The binder covers a stretch of β-strands, their adjoining loops and a nearby helix on a thermonuclease family protein from Alphaproteobacteria. All structures and binding outcomes here are computed, not measured.

Target sequence: MRYLISVFSIWLAVPAIAQSLHVRDADTIVVDGTPVRLNGVDAPELGTQSGQNAKRWMVNYLRGKSITCELNGDRTHDRWVGVCFADGQDIGAAVIAAGHALDCARFSGGRYARLETPAARSRLRRARYC

Starting nanobody: EVQLVESGGGLVQPGGSLRLSCAASGFTFSKAGMGWFRQAPGQEREFVAWIFSVGGYTYYSDSAKGRFTISRDNAKNTVYLQMNSLKPEDTGVYFCAKRGLLIPRGTGVDSWGQGTQVTVSS

Co-folded model of the target and the binder:
Amino acid sequence: MRYLISVFSIWLAVPAIAQSLHVRDADTIVVDGTPVRLNGVDAPELGTQSGQNAKRWMVNYLRGKSITCELNGDRTHDRWVGVCFADGQDIGAAVIAAGHALDCARFSGGRYARLETPAARSRLRRARYC
Amino acid sequence: EVQLVESGGGLVQPGGSLRLSCAASGFTFSKAGMGWFRQAPGQEREFVAWIFSVGGYTYYSDSAKGRFTISRDNAKNTVYLQMNSLKPEDTGVYFCAKRGLLIPRGTGVDSWGQGTQVTVSS
Repeated sequence: MRYLISVFSIWLAVPAIAQSLHVRDADTIVVDGTPVRLNGVDAPELGTQSGQNAKRWMVNYLRGKSITCELNGDRTHDRWVGVCFADGQDIGAAVIAAGHALDCARFSGGRYARLETPAARSRLRRARYC
Repeated sequence: EVQLVESGGGLVQPGGSLRLSCAASGFTFSKAGMGWFRQAPGQEREFVAWIFSVGGYTYYSDSAKGRFTISRDNAKNTVYLQMNSLKPEDTGVYFCAKRGLLIPRGTGVDSWGQGTQVTVSS
């Protein structure tokens, strides 16, 4: 009496875990539970119409995109400071070019200044710490 | 195995300059953010400077701005900290730090060097 036992290895495809994303406001996003302050981006406060418009723009802009962030090493803040990309595009560049935020040169070194729109410069007030 | 090896520390007079180096191995250097922290005796380790892997973007603590410059050489797998106008309060052990991309994983510094002593004293 001889029997051959064939063991078929069933490889279960583990689905990729979907990225979680929450927009707090136009300069702060939460990526996989990590709150990231977008470096060098000065967005209006949520208590203003401009702030609500900027948040709404960011929600729509990021929808369905893959987000990659590189954070600084500073762990003493409530948020991590970082640079984030949506499908390879710098999110800070995008929100400023869309007219919803201003460059915060104290932290960006002027990185986004040329992307500021004339309408945004006239409508928005730059934060005093920029 | 990740290794971060600092050098360039020493004793310097106030107003002097030092250039720290951190030689890195065991990871894809060009895809990692790199930075410097420092620690004085009896104090917590504090952030000094960061250089991102993308765009040549940098970020400095308030105490480092205008005096310190972080740079990287991807061909040599090395990050540098040029420290000018040194003050006694800059005294401490300076640690090289590494962070990989954090999406979808992790938030902290994921590797530290052993540190190099900087002493600013007359």

Numbering runs sequentially along each chain, not by an antibody scheme. At the start, the binder's CDR2 aromatics Trp50, Phe52, Tyr57 and Tyr59 lie across the target's Glu70–Gly73 segment and the surface beside it, while CDR3 reaches target Val31, Thr34 and Trp80. Each round makes swaps in the baseline, the best binder so far, and they carry forward only if the variant beats it.

Round 1 swaps Trp50→Leu and Arg99→Leu. Against the baseline, the variant loses on predicted affinity. Trp50 hydrogen-bonds to the backbone of target Leu71 and rests against target Asn72 and Gly73, while Arg99 lies along target Leu71 and Trp80. The variant cannot be placed reliably. Leucine is shorter than either residue and has no side-chain donor, so either swap could be responsible.

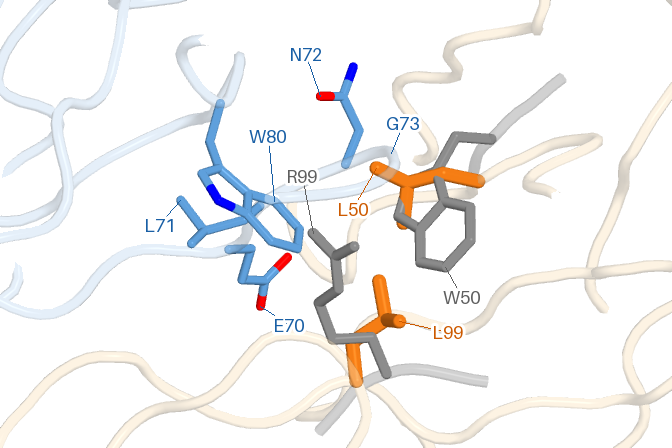
Trp50→Leu and Arg99→Leu, with old side chains gray, new ones orange, and target residues including Leu71, Asn72 and Trp80 blue. Here and below, any dashes link polar atoms that lie close in one sampled model; some don't hold up in repeat predictions, and the text doesn't count them.

Round 2 tries Trp50→Tyr and Phe52→His. Next to the baseline, this variant is predicted to bind worse. Phe52 covers target Glu70, Leu71, Asn72, Gly82 and Val83, and the replacements yield no dependable binding geometry. Both are still aromatic, which suggests that ring size or polarity matters at one or both positions.

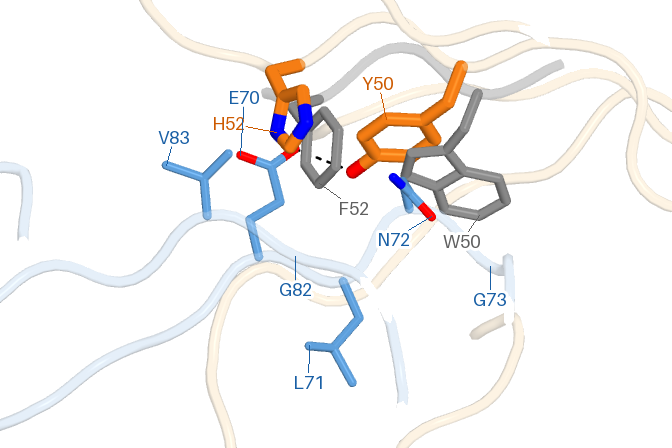
Phe52→His and Trp50→Tyr beside target Glu70 to Gly73, Gly82 and Val83.

Round 3 brings Tyr59→Lys and Leu101→Phe. After these swaps, the binder is expected to bind more loosely. Tyr59 sits against target Asn72, Val81 and Phe107, and Leu101 against target Glu70. The variant's position is uncertain, but a flexible, charged lysine is plausibly a poor substitute for a ring on that partly hydrophobic patch.

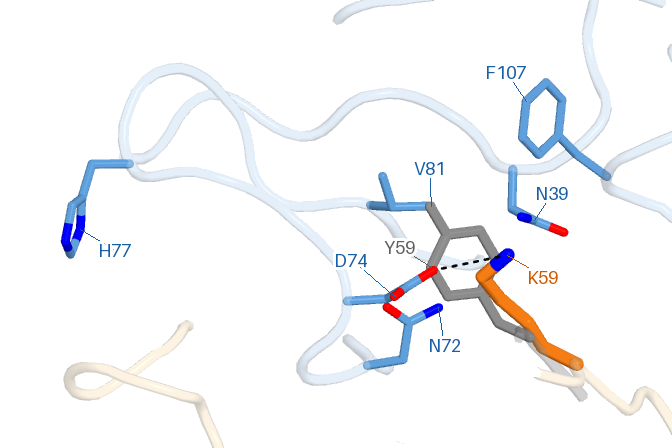
Tyr59→Lys among target Asn72, Asp74, Val81 and Phe107.

Round 4 combines Phe52→Gln, Tyr57→Gln and Tyr59→Leu. With these in place, the binder underperforms the baseline in the prediction. Tyr57 leans on target Val83 and Arg111 and hydrogen-bonds to target Asp90, extending the area covered by the other rings. No convincing complex emerges, perhaps because so much flat aromatic surface disappears at once.

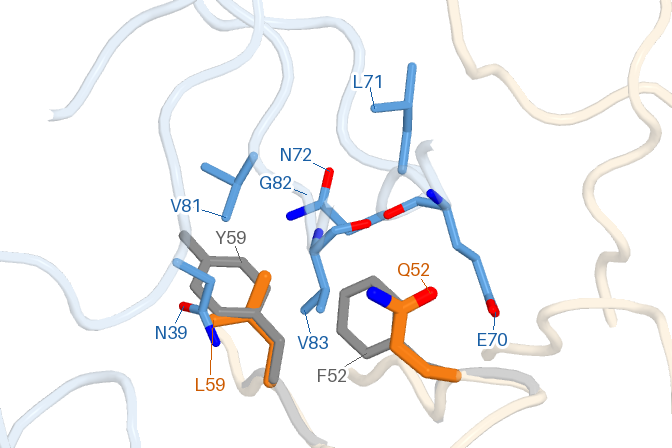
Phe52→Gln and Tyr59→Leu, laid onto the baseline's pose, near target Asn72, Val81 and Val83.

Round 5 makes Phe52→Tyr, Leu102→Ala and Arg105→Val. Of baseline and variant, the better predicted binder is the variant, which becomes the baseline. Tyr52 keeps most of the phenylalanine's contacts and adds hydrogen bonds to target Asn39 and Asn72. Position 102 still only grazes target Cys69, and 105 has no lasting partner. Elsewhere, Phe47 gains target Gly73, Tyr59 gains target Asn39, and Lys65 bonds to the backbone of target Arg106. A hydroxyl meeting amide side chains is an attractive explanation, though it is not tested alone.

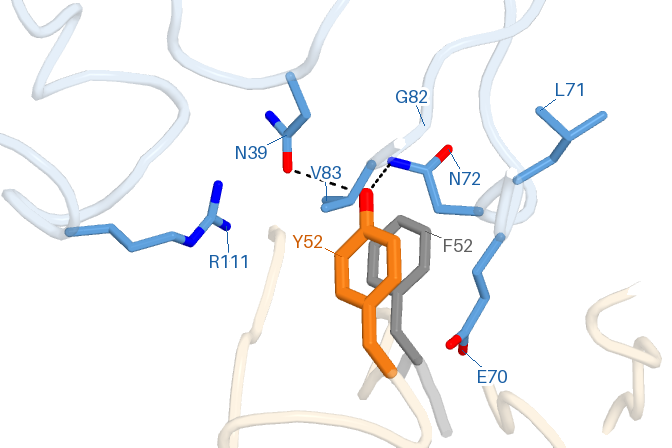
Phe52→Tyr with target Asn39, Glu70, Asn72 and Val83.

Round 6 swaps Val54→Gly, Tyr59→Arg and Gly108→Ser. Against the baseline, the variant loses heavily on computed affinity. Val54 contacts target Phe85, Gly108 skims target Trp80, and Tyr59 now hydrogen-bonds to target Asp74 as well as covering its patch. The variant has no trustworthy placement. Arginine might in principle pair with that aspartate, but nothing suggests it makes up for the lost ring and valine.

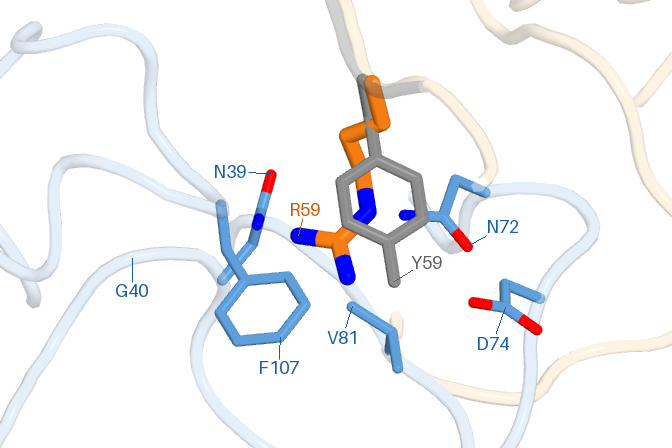
Tyr59→Arg, laid onto the baseline's pose, near target Asn39, Asp74 and Phe107.

Round 7 tries Val54→Arg, Gly106→Pro and Thr107→Ile. Next to the baseline, the variant is predicted to bind better, and all three swaps are kept. Arg54 retains the contact with target Phe85. Pro106 brushes target Cys69 and Leu71, position 107 shifts from target Trp80 to Thr34, and Val105 now meets target Leu71. A stiffer, more hydrophobic CDR3 may fit this nonpolar surface better, although the arginine could also contribute.

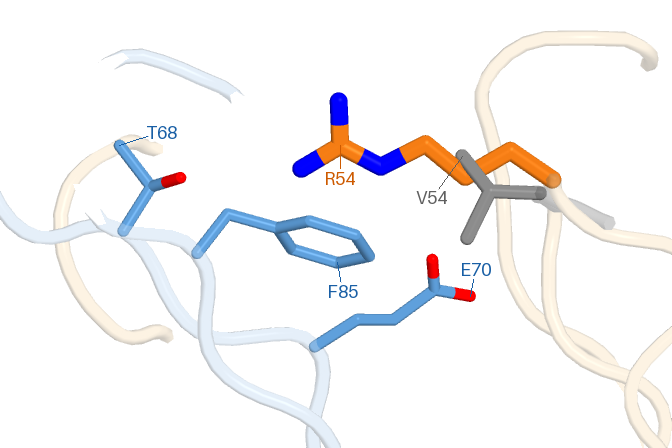
Val54→Arg beside target Thr68, Glu70 and Phe85.

Round 8 brings Ser53→Ala, Arg54→His and Pro104→Gly. After these swaps, modelled binding is looser. Ala53 keeps its backbone hydrogen bond to target Glu70 but lacks serine's side-chain bond, while His54 bonds to that glutamate and stays against target Phe85. Pro104 pairs backbone to backbone with target Cys69, whereas Gly104 merely grazes target Asp32. Glycine's flexibility may let the loop drift out of that pairing.

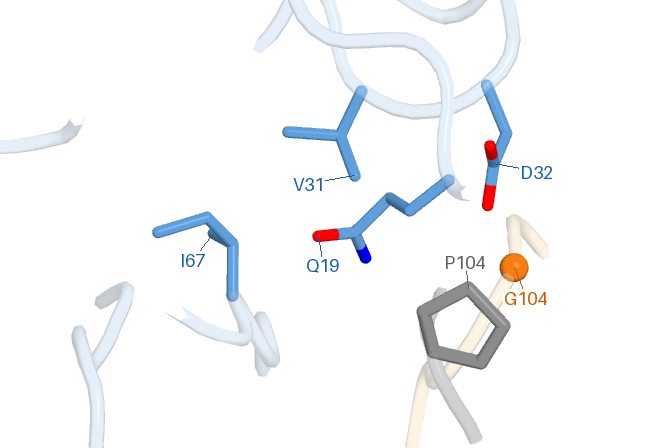
Pro104→Gly near target Gln19, Val31, Asp32 and Ile67.

Round 9 combines Ala32→His, Tyr57→Ala and Ile107→His. With these in place, the binder is predicted to underperform the baseline. Ala57 still touches target Arg111 but gives up target Val83 and the hydrogen bond to target Asp90. His32 loses a marginal contact with target Glu70, and His107 adds a hydrogen bond to target Thr34. The missing tyrosine seems the likeliest cost.

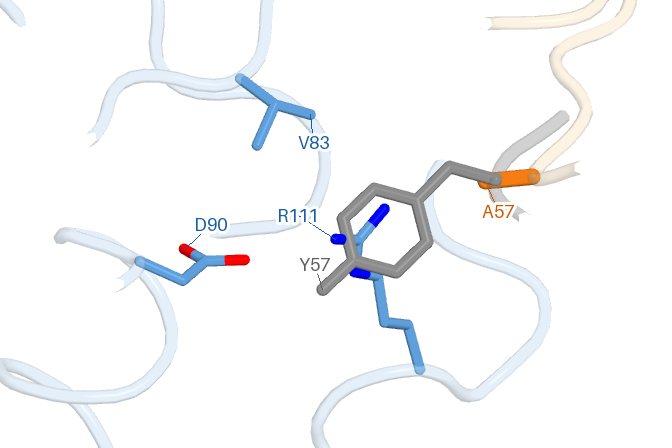
Tyr57→Ala with target Val83, Asp90 and Arg111.

Round 10 makes Ser53→Ala and Gly108→Asp. Of the two designs, the variant is the better computed binder and takes over as baseline. Ala53 again holds target Glu70 through its backbone alone, and position 108 has no stable contact before or after. Trp50 regains its bond to the backbone of target Leu71, and the Arg54 backbone now bonds to target Glu70. CDR2 may be settling more favorably, since the swapped residues' own contacts do not explain the gain.

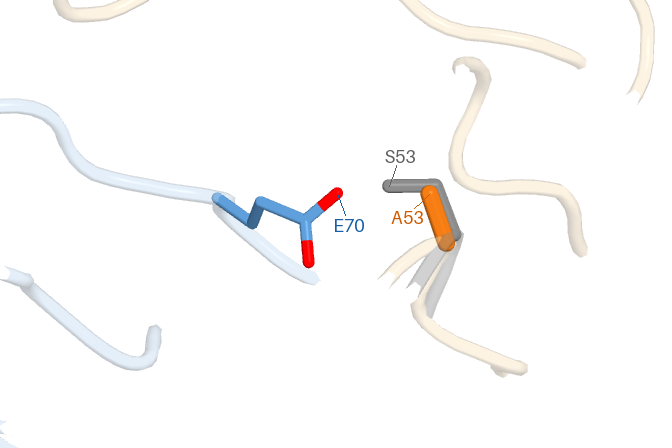
Ser53→Ala beside target Glu70.

Round 11 swaps Gly33→Ser and Ile103→Thr. Against the baseline, the variant roughly ties on predicted affinity, so neither swap is kept. Gly33 only skims target Glu70, whereas Ser33 hydrogen-bonds to the backbone of target Leu71. Neither residue at 103 engages the target steadily. The new bond may be worth little, or the threonine may offset it.

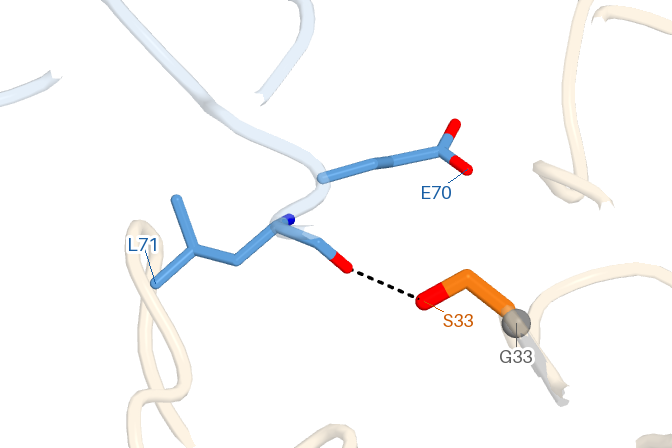
Gly33→Ser beside target Glu70 and Leu71.

Round 12 tries Ala53→Ser, Arg54→Ile and Ile107→Ala. Next to the baseline, the variant is predicted to bind far worse. In the baseline, the backbones of 53 and 54 hold target Glu70, Arg54 lies against target Phe85, and Ile107 spans target Thr34 and Trp80. The variant finds no reliable seat. A β-branched isoleucine may disturb the CDR2 turn, and alanine probably leaves the patch at 107 underfilled.

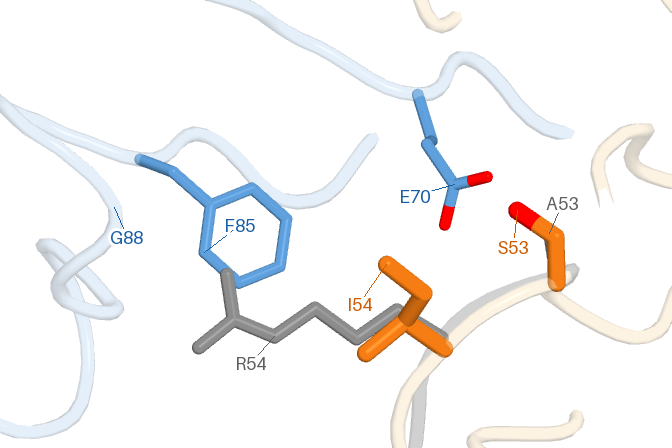
Arg54→Ile and Ala53→Ser, laid onto the baseline's pose, near target Glu70, Phe85 and Gly88.

Round 13 brings Tyr59→Ala and Pro104→Leu. After these swaps, the binder is expected to bind much more loosely. Ala59 hardly reaches target Asn39, Asn72 and Phe107, and the bond to target Asp74 is gone. Leu104 loses proline's contact with target Thr68 and its backbone pairing with target Cys69. Trp50 and Tyr52 also lose their bonds to target Leu71 and Asn39, respectively, suggesting that weakening both loops unsettles the wider interface.

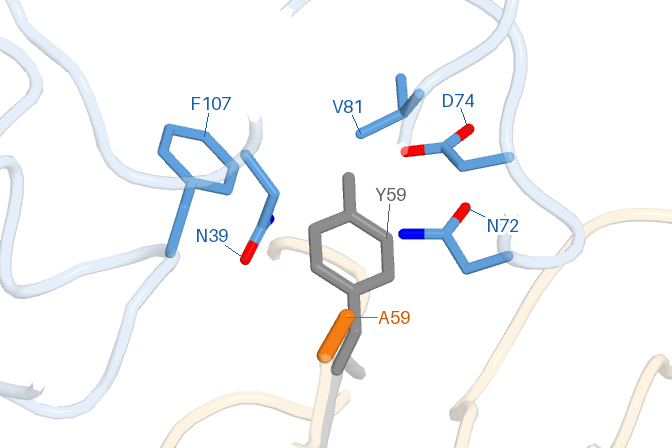
Tyr59→Ala among target Asn39, Asn72, Asp74 and Phe107.

Round 14 combines Pro104→Gly and Ile107→Asp. With these in place, the modelled binder underperforms the baseline. Gly104 again trades the pairing with target Cys69 for a faint touch on target Asp32. Asp107 lets go of target Thr34 and Trp80, as might be expected of a carboxylate that prefers water. Ile103 picks up target Cys69, but Trp50, Tyr59 and Val105 each lose an interaction.

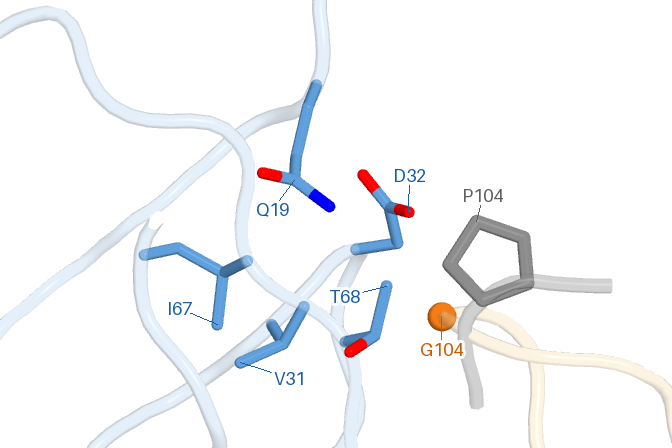
Pro104→Gly near target Val31, Asp32, Ile67 and Thr68.

Round 15 makes Gly33→Ser and Val109→Ile. Of baseline and variant, the better predicted binder is the variant, and both swaps carry forward. Ser33 again bonds to the backbone of target Leu71, Pro104 gains target Val31, and position 109 remains without a steady partner. The same serine appeared in the tie of round 11, so the accompanying swaps probably matter, perhaps through the shape of CDR3.

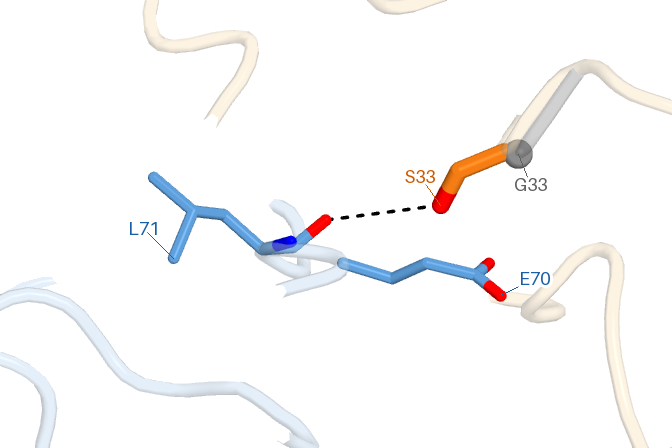
Gly33→Ser with target Glu70 and Leu71.

Round 16 swaps Trp50→Phe, Tyr52→Phe and Val105→Leu. Against the baseline, the variant loses by a wide margin on predicted affinity. The phenylalanines lack the indole NH and hydroxyl available for bonding to target Leu71, Asn39 and Asn72, and leucine adds bulk where Val105 fits against target Val31, Cys69 and Leu71. The new arrangement is too uncertain to read. Phe52 was tolerated at the start, so it is unlikely to be the whole cause.

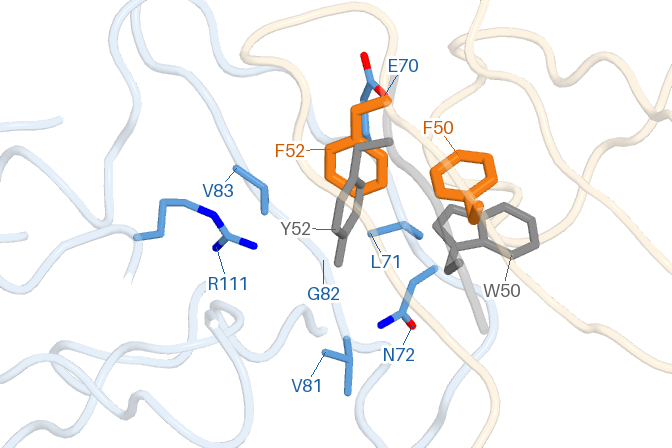
Tyr52→Phe and Trp50→Phe near target Leu71, Asn72 and Val83.

Round 17 tries Thr58→Leu, Tyr59→Ser and Pro106→Leu. With these, the binder is predicted to hold the target far less avidly. Leu58 keeps the backbone bond to target Arg111, and Leu106 is as peripheral as the proline. Ser59 bonds to target Asn72 but no longer reaches target Asn39, Asp74 or Phe107. Tyr52 loses its bond to target Asn39, and Ser33 switches from target Leu71 to Glu70. The contacts point mainly to the lost ring at 59.

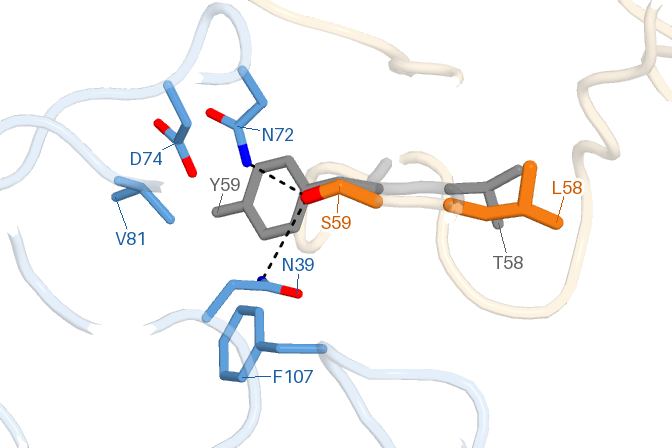
Tyr59→Ser and Thr58→Leu near target Asn39, Asn72, Asp74 and Phe107.

The best design overall comes from round 15. It carries Gly33→Ser, Phe52→Tyr, Ser53→Ala, Val54→Arg, Leu102→Ala, Arg105→Val, Gly106→Pro, Thr107→Ile, Gly108→Asp and Val109→Ile. It is predicted to bind far better than the start, with moderate confidence in the modelled interface.

Final sequence: EVQLVESGGGLVQPGGSLRLSCAASGFTFSKASMGWFRQAPGQEREFVAWIYARGGYTYYSDSAKGRFTISRDNAKNTVYLQMNSLKPEDTGVYFCAKRGLAIPVPIDIDSWGQGTQVTVSS

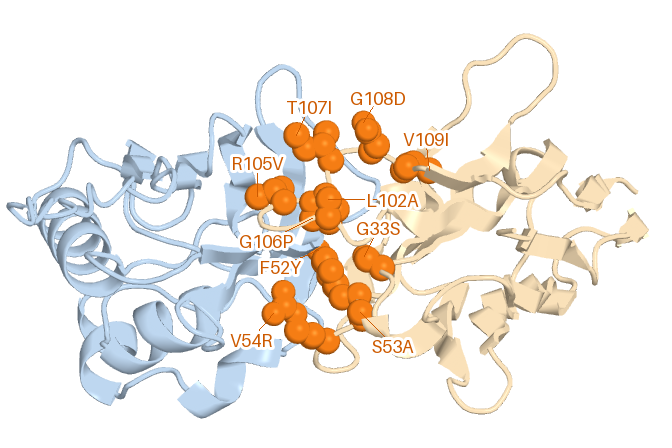
The whole final complex, with the target pale blue, the binder pale orange and side chains that differ from the start as orange spheres.

For this target, the predictions favor a CDR2 built on aromatics that also form hydrogen bonds: Trp50 to the backbone of target Leu71, Tyr52 to target Asn39 and Asn72, Tyr57 to target Asp90, and Tyr59 to target Asp74. Target Glu70 is held by the backbones of a small Ala53 and a long Arg54, which in the final model also forms a salt bridge with it and covers target Phe85. Ser33 and Arg99 add bonds to the target backbone around Leu71. In CDR3, the favored pattern is nonpolar, with Pro104 paired to target Cys69, Val105 against target Val31 and Leu71, and Ile107 across target Thr34 and Trp80.

The predictions disfavor variants that replace Trp50, Tyr57 or Pro104, put histidine or glutamine at 52, or put alanine, histidine or aspartate at 107. The most consistent warning concerns Tyr59, where small, aliphatic and positively charged replacements all appear in losing designs. Because swaps always come in groups, these preferences are inferences from recurring patterns and contacts.